How does a binder grip a surface that is oily in one place and charged in the next? This site on a HEAT repeat-containing protein from Micromonospora offers tryptophan, tyrosine and leucine side chains that favor burial, alongside aspartates and an arginine that need water or polar partners.

The target sequence is: MQDPDPGLLATITAASSPRWSDRAKAGHDLARRAERDDIAELLLRLLLDEHDTAVTDATSHALLQRDDTHGVRLIAQAVAGANDEQLDHLYAALGQHLLPDGPTDRFITLCSQLIQDPNPTVRNGTQRLLTWIKPWAPSA

The starting binder, a nanobody (VHH), is: QLQLVESGGGLVQAGGSMRLSCAASRNTDGDFMGWHRQAPGKQRELVAKIFRGYTGYADSVKGRFTISRDNTKNTVYLQMNSLKVEDTAVYYCAASDRYEDEVYWGQGTQVTVSS

Co-folded model of the target and the binder:
């Protein structure tokens, strides 16, 4: 069944636009639908945008704002597949989301739910996220 | 390979101040960096962290300690004011390396607060 939101098709189309600003806006707007498998696949491509890390930035910030496993799962997948430039941007988005008083304990709890995910790419990316963040979490 | 060298520790009276320094062998602005401490018989605990312009503190040190960074010197500082006997510990500088998936630690510097 096609989405009953009449603007969703336009947003999905924008995710493949040659203009980075259209793709960035699509990443921002599609993030709220990350639990749909077809949308999650688009969001992963936008996280790993071949041409512009501004698309990576917009998409990752929106996904982190979800504060749930759907957003974190996509970030973990992206981290597992990112080149160095994409990784810098994903790491920066994470750092900005979690500081100064961001939801570090909740983020670690969400990662704990993903460490046994059946997808090995998700498990690998989640382990990287935990390695980055755990030393900087508040003590018990 | 990232190397971290702490300095500035020593003996200080309660109520006093002290500044610790951590010189890094490369720019760490794009990584988490900060200070942990370990008192005798206790677990190592986070004291302060910095990521670019963002900072965070353990509740036990908020308002008394300030972390800062000088990127021209690749150095992170911990200004410790209103020191208490319970601040006595070995203080360790730490930095993440996102490319190596590693956390690097300094050798530690002793801070002793006497009453």
């Amino acid at each position: 069944m096609q989405d009953p939101d009449p603007g969703l098709l336009a947003t999905i189309t924008a995710a493949s636009s040659p203009r980075w600003s259209d793709r960035a806006k699509a990443g921002h707007d599609l993030a709220r639908r990350a639990e749909r498998d077809d949308i999650a696949e688009l969001l992963l491509r936008l996280l790993l945008d071949e041409h512009d890390t501004a698309v990576t930035d917009a998409t990752s910030h929106a996904l982190l704002q979800r504060d749930d496993t759907h957003g974190v799962r996509l970030i973990a997948q992206a981290v597992a597949g990112a080149n160095d430039e994409q990784l810098d941007h994903l790491y920066a988005a994470l750092g900005q989301h979690l500081l100064p008083d961001g939801p570090t304990d909740r983020f670690i709890t969400l990662c704990s739910q993903l460490i046994q995910d059946p997808n090995p790419t998700v498990r690998n990316g989640t382990q990287r996220l935990l390695t980055w963040i755990k030393p900087w979490a508040p003590s018990a | 390979q990232l190397q971290l060298v702490e300095s500035g520790g020593g003996l200080v009276q309660a109520g006093g101040s002290m500044r610790l320094s951590c010189a890094a062998s490369r720019n760490t602005d794009g990584d988490f960096m900060g200070w942990h401490r370990q008192a005798p018989g206790k677990q190592r605990e986070l004291v302060a962290k910095i990521f670019r312009g963002y900072t965070g503190y353990a509740d036990s040190v908020k308002g008394r300690f300030t972390i800062s960074r000088d990127n021209t010197k690749n150095t992170v500082y911990l200004q410790m004011n209103s020191l208490k006997v319970e601040d006595t510990a070995v203080y360790y500088c730490a930095a993440s390396d996102r490319y190596e998936d590693e956390v690097y630690w300094g050798q530690g510097t002793q801070v002793t607060v006497s009453s």

All structures here are computed, and each change in binding reflects a prediction of how well the two proteins fit, with nothing measured. Numbering runs sequentially along each chain and follows no antibody scheme. Substitutions are always in the binder, and each candidate is made from the current lead, initially the starting nanobody.

## Y54R/A94L

The binder's Y54, in CDR2, rests on target Q96 and L99, while A94, in CDR3, touches target W136. What do arginine and leucine do in their places?

Predicted binding is about the same. Both new residues keep the old partners, although binder F32 trades target Y91 for W132. The pair seems tolerated but is not carried forward.

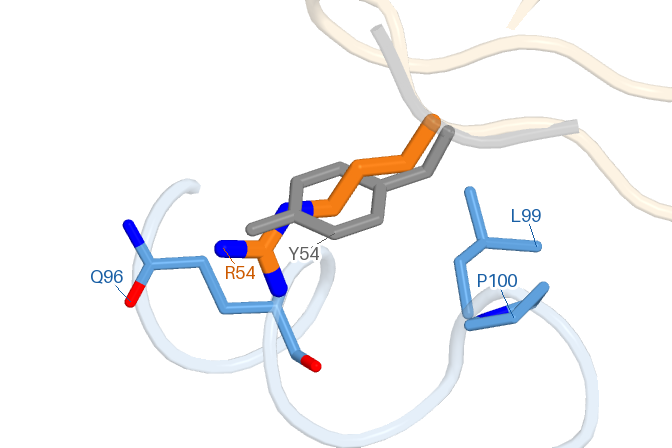
Y54R near target Q96, L99 and P100, with the old side chain in gray, the new one in orange and target residues in blue. Dashes in these pictures mark polar contacts in a single prediction; the text follows the consensus of the predictions, so the two can differ.

## F32H/A94L

In CDR1, F32 lies against target Y91, G95, L99 and W136, with a backbone hydrogen bond to Y91. What if it becomes histidine while A94, beside target W136, again becomes leucine?

This candidate is expected to reduce affinity sharply. H32 touches target L99, W132 and W136 and hydrogen-bonds to the last, while L94 stays on W136. Binder R98 and D101 both lose contacts with target W132. A polar ring may suit this oily patch poorly, though H32 is not tested alone.

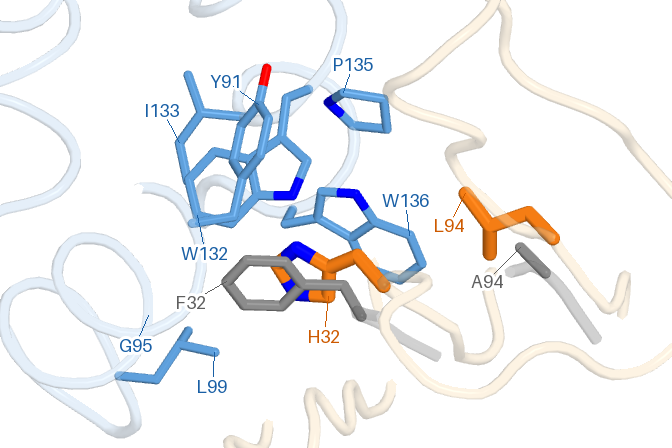
F32H/A94L among target Y91, L99, W132 and W136.

## F32Y

Tyrosine adds only a hydroxyl to F32, the ring that meets target Y91, G95, L99 and W136. Does that matter?

In silico, it makes little difference. Y32 leaves target Y91 and G95 for W132 and I133 while keeping L99 and W136, so gains and losses plausibly cancel. The current lead retains phenylalanine.

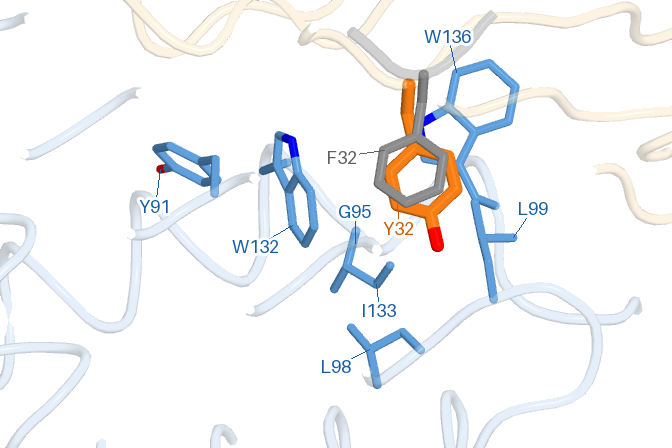
F32Y with target Y91, L99, W132, I133 and W136.

## Y99H

The binder's Y99, in CDR3, leans on target D84 and L87 and hydrogen-bonds to D88. How does histidine compare?

Expected affinity is essentially unchanged, and tyrosine stays. H99 keeps only the bond to target D88, which suggests that the lost packing contributes little.

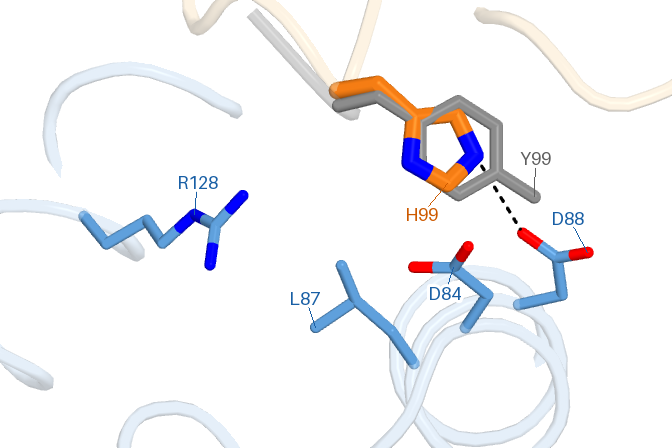
Y99H beside target D84, L87, D88 and R128.

## M33L/G34I

M33 and G34 of CDR1 only graze target W136. What follows when they become leucine and isoleucine?

The pair is predicted to diminish binding greatly. L33 makes a backbone hydrogen bond to target W136, and I34 contacts P135 and W136. However, binder H36 loses its packing on that tryptophan, and binder K49 its bond to the tryptophan's backbone. Bulk in place of glycine may crowd out existing interactions.

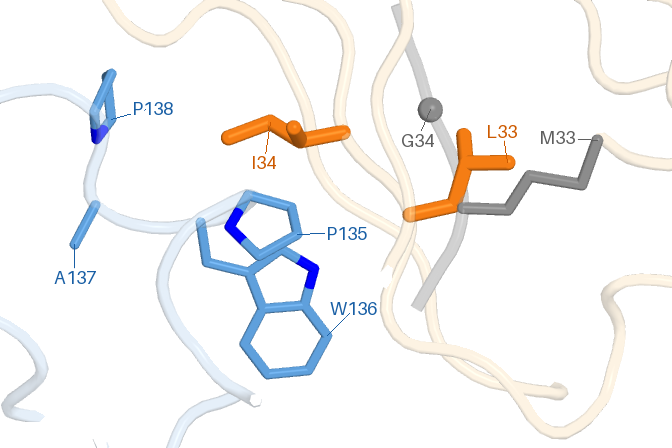
M33L/G34I next to target P135, W136, A137 and P138.

## F32Y/G56L

F32 sits on target Y91, G95, L99 and W136, and G56 of CDR2 just brushes target P100. How does tyrosine at the first position combine with leucine at the second?

The candidate underperforms badly in silico. No reliable binding arrangement emerges, so there are no contacts to interpret. Since F32Y alone is neutral, suspicion falls on G56L or the combination, perhaps because CDR2 needs glycine's small size or flexibility.

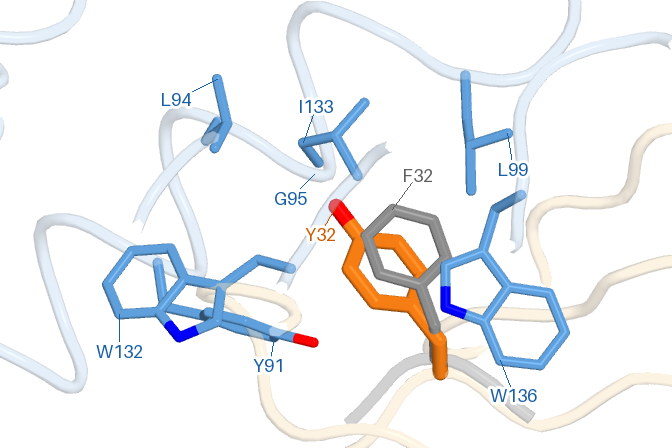
F32Y, with the variant laid onto the current lead's pose, near target Y91, L99, W132 and W136.

## T55R

T55, in CDR2, hardly reaches target P100. What does a long, positively charged arginine do here?

Predicted binding holds level, and the substitution is left behind. R55 is just as marginal a neighbor of target P100 and apparently finds no partner for its charge.

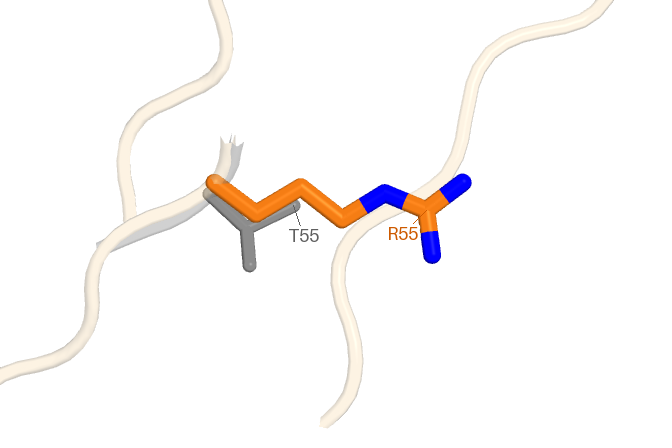
T55R, with no target residue close enough to be drawn.

## R52K

The binder's R52, also in CDR2, skims target A92 and Q96. Is a lysine, with the same charge, any different?

The two perform alike in silico, so arginine remains. K52 only skims target A92, and such light contact probably leaves little to gain or lose.

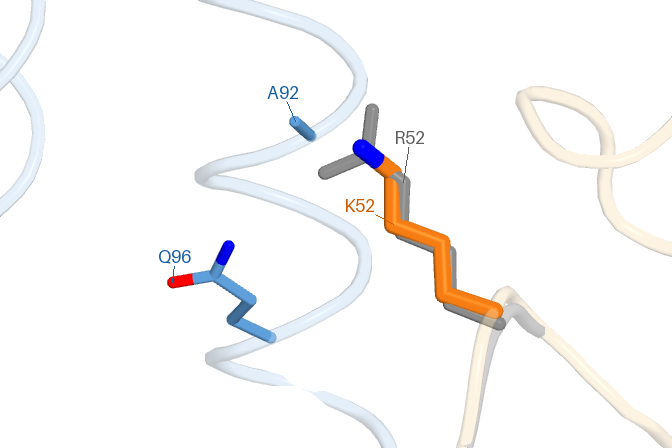
R52K near target A92 and Q96.

## F32V

Valine is hydrophobic like phenylalanine, but smaller and branched. What happens when it replaces F32 against target Y91, G95, L99 and W136?

The substitution is expected to enhance affinity, and this candidate becomes the current lead. V32 touches target L99, W132 and W136, and binder S96 now packs against both tryptophans. Binder Y54 shifts from target L99 to P100. A nonpolar side chain slimmer than a ring may let the surfaces settle together, though neutral candidates show some of the same contacts.

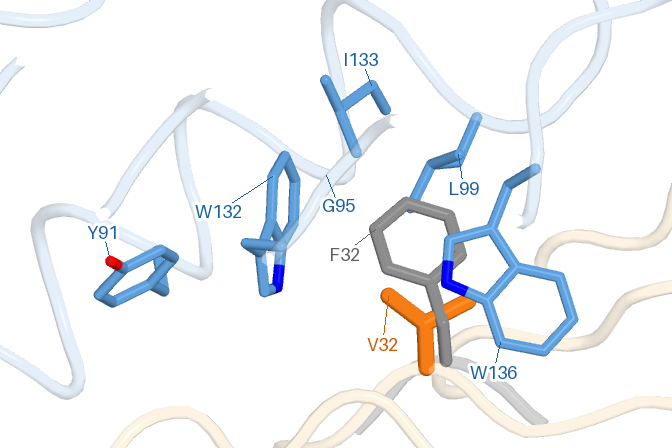
F32V amid target Y91, L99, W132 and W136.

## D101N

The binder's D101, in CDR3, forms a salt bridge with target R128. What comes of removing its charge with asparagine?

Computed binding scarcely moves, and aspartate is retained. N101 loses the bridge but lies against target R128 and T131. The ion pair may be worth little, as is common where water competes for the charges.

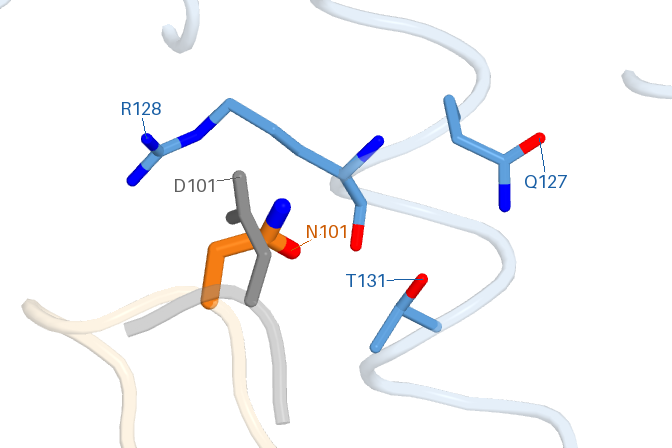
D101N beside target Q127, R128 and T131.

## Y54S/R98Y

Y54 now touches target Q96 and P100. In CDR3, R98 forms a salt bridge with target D88, rests on Y91 and has a backbone hydrogen bond to R128. What if Y54 becomes serine and R98 tyrosine?

Together they are predicted to boost binding, and both enter the current lead. Y98 fits against target L87, D88, Y91 and W132 and hydrogen-bonds to D88. S54 makes only faint contact, while binder K49 gains packing and a hydrogen bond at target P100. The broader packing of Y98 is a plausible cause, but neither substitution is isolated.

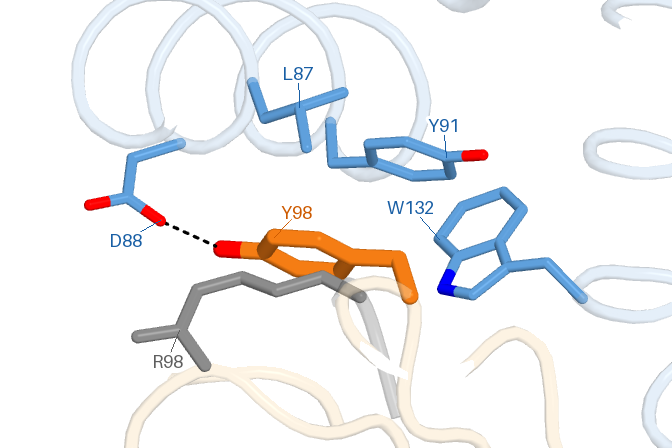
R98Y with target L87, D88, Y91 and W132.

## Y99F/V103T

Binder Y99 contacts target D84 and L87 and hydrogen-bonds to D88, while V103, further along CDR3, touches target T131 and P135. What is the effect of taking a hydroxyl from the first and giving one to the second?

This candidate underperforms the current lead in silico. F99 packs against target D84, L87 and D88 without the hydrogen bond. T103 stays on target P135 and bonds to the backbone of T131. Covering a carboxylate without bonding to it may be costly, though the threonine could also contribute.

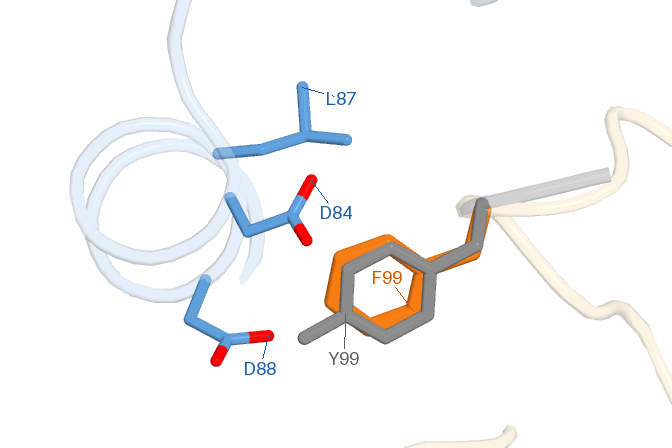
Y99F near target D84, L87 and D88.

## V32L/S54W

V32 nestles among target L99, W132 and W136, whereas S54 scarcely meets target L99 and P100. How do the larger leucine and tryptophan fare?

They outperform the current lead in silico and are both carried forward. L32 keeps valine's partners, and W54 spreads across target A92, G95, Q96, L99 and P100. Binder R52 gains a bond to the backbone of target D88, and binder K62 a salt bridge with target D101, although binder K49 lets go of target P100. The broad indole probably buries more surface, but leucine may share the credit.

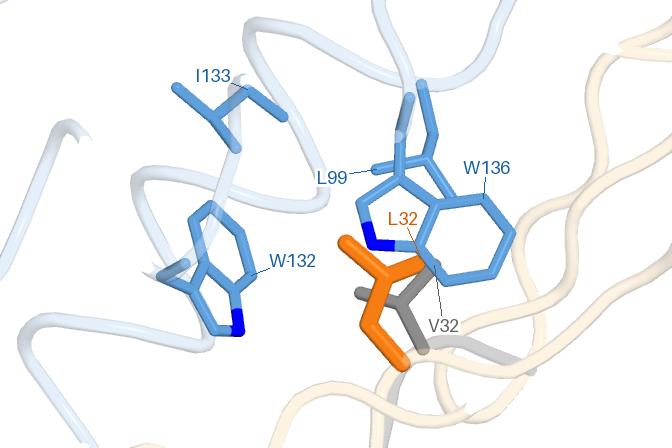
V32L among target L99, W132, I133 and W136.

## Y99R/D101N

Binder Y99 still meets target D84, L87 and D88, and binder D101 pairs with target R128. What does making CDR3 more positive at both positions do?

Affinity is expected to stay much as it is, and neither substitution is kept. R99 forms a salt bridge with target D88 but gives up tyrosine's packing, and N101 touches target R128 and T131. Exchanging one ion pair for another appears to be an even trade.

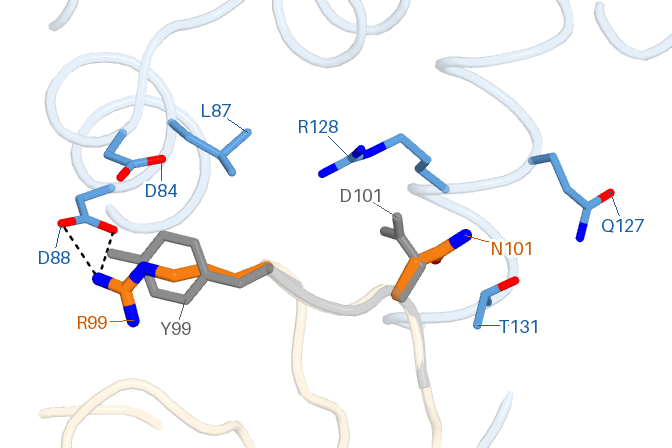
Y99R/D101N with target D84, L87, D88, R128 and T131.

## S96V/Y98L

In CDR3, S96 hydrogen-bonds to target W136 and the backbone of W132. Y98 lies against target L87, D88, Y91 and W132, bonding to D88 and R128. What happens with aliphatic residues at both positions?

Binding is predicted to diminish steeply. V96 touches both target tryptophans and L98 reaches target Y91 and W132, but neither makes hydrogen bonds. Binder Y99 also loses its bond to target D88. Nonpolar contact seemingly cannot replace this polar network.

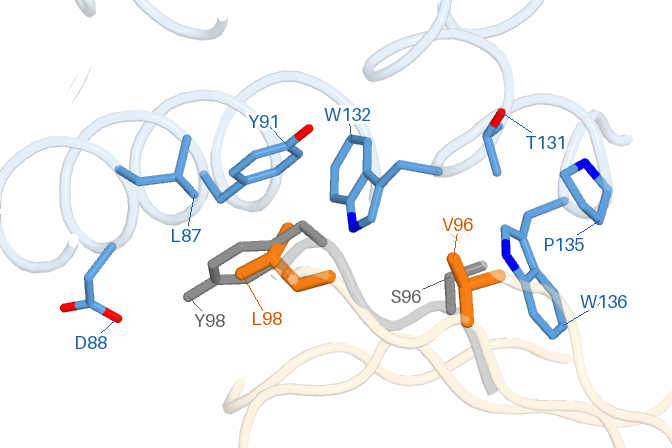
S96V/Y98L near target D88, Y91, W132 and W136.

## W54Y/Y98H

W54 covers target A92, G95, Q96, L99 and P100, and Y98 spans target L87, D88, Y91 and W132. How do tyrosine and histidine, both smaller rings, compare?

The change is expected to reduce affinity. Y54 holds only target Q96 and L99. H98 keeps target L87, Y91 and the bond to D88, but no longer reaches W132 or R128. Reduced coverage at either position could account for the decline.

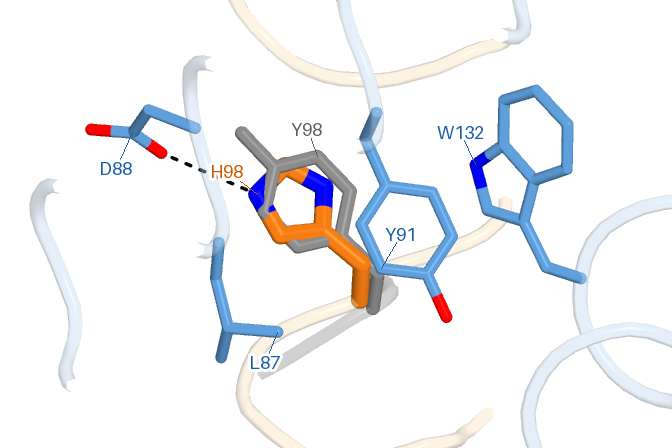
Y98H beside target L87, D88, Y91 and W132.

## I50F

I50, in CDR2, makes glancing contact with target L99. Does a phenylalanine ring alter the picture?

The candidate ties in silico, leaving the current lead in place. F50 still only brushes target L99, so its added bulk probably lies outside the interface. Binder W54 loses touch with target A92 at no evident cost.

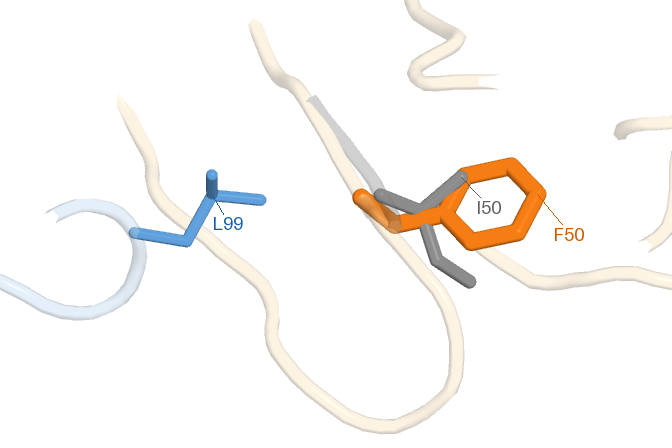
I50F near target L99.

## R52H/S96I

R52 rests on target A92 and bonds to the backbone of D88, while S96 bonds to target W132 and W136. What do histidine and isoleucine bring to these positions?

They are expected to reduce affinity by a wide margin. H52 has no stable contact with the target, and I96 touches target W132 without either hydrogen bond. Binder L32 and F51 both lose that tryptophan. As with valine, a branched residue at 96 may disrupt a snug polar fit, though losing R52 could matter too.

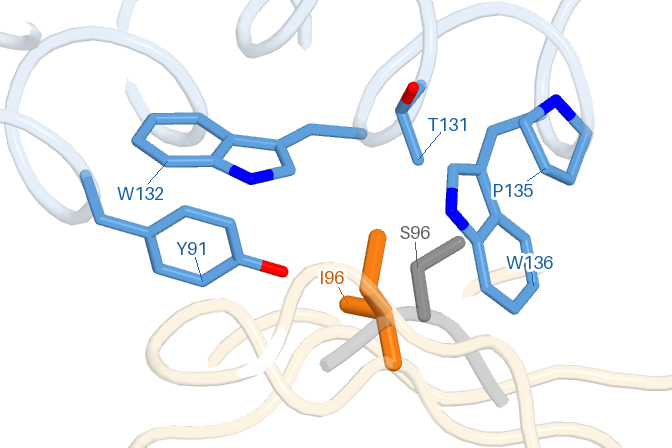
S96I with target Y91, T131, W132, P135 and W136.

## What the predictions favor

The best design is the V32L/S54W candidate, which differs from the starting nanobody by F32L/Y54W/R98Y and far outperforms it in silico.

Its sequence is: QLQLVESGGGLVQAGGSMRLSCAASRNTDGDLMGWHRQAPGKQRELVAKIFRGWTGYADSVKGRFTISRDNTKNTVYLQMNSLKVEDTAVYYCAASDYYEDEVYWGQGTQVTVSS

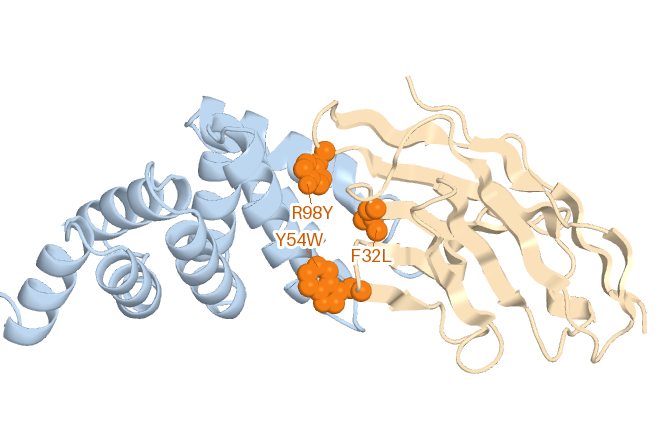
The final complex, with the target in pale blue, the binder in pale orange and side chains that differ from the start as orange spheres.

The confidently modelled interface centers on target Y91, L99, W132 and W136. Binder H36, L46, K49 and A94 surround W136, and binder F51 covers the other three. Here the predictions favor an aliphatic residue, valine or leucine, at binder position 32. On the evidence of paired substitutions, they also favor a broad tryptophan at 54, a small hydrogen-bonding serine at 96, and a tyrosine at 98 that both packs and bonds to target D88. Binder position 99 accepts tyrosine, histidine or arginine, all able to donate a hydrogen bond to that aspartate.

The substitutions tried at binder 50 and 55 offer no predicted gain, and the charge at binder 101 seems dispensable. The changes to avoid, each seen only in combination, are histidine at 32, bulk in place of G34 or G56, smaller rings at 54 and 98, and nonpolar replacements that erase the hydrogen bonds of binder 96, 98 and 99.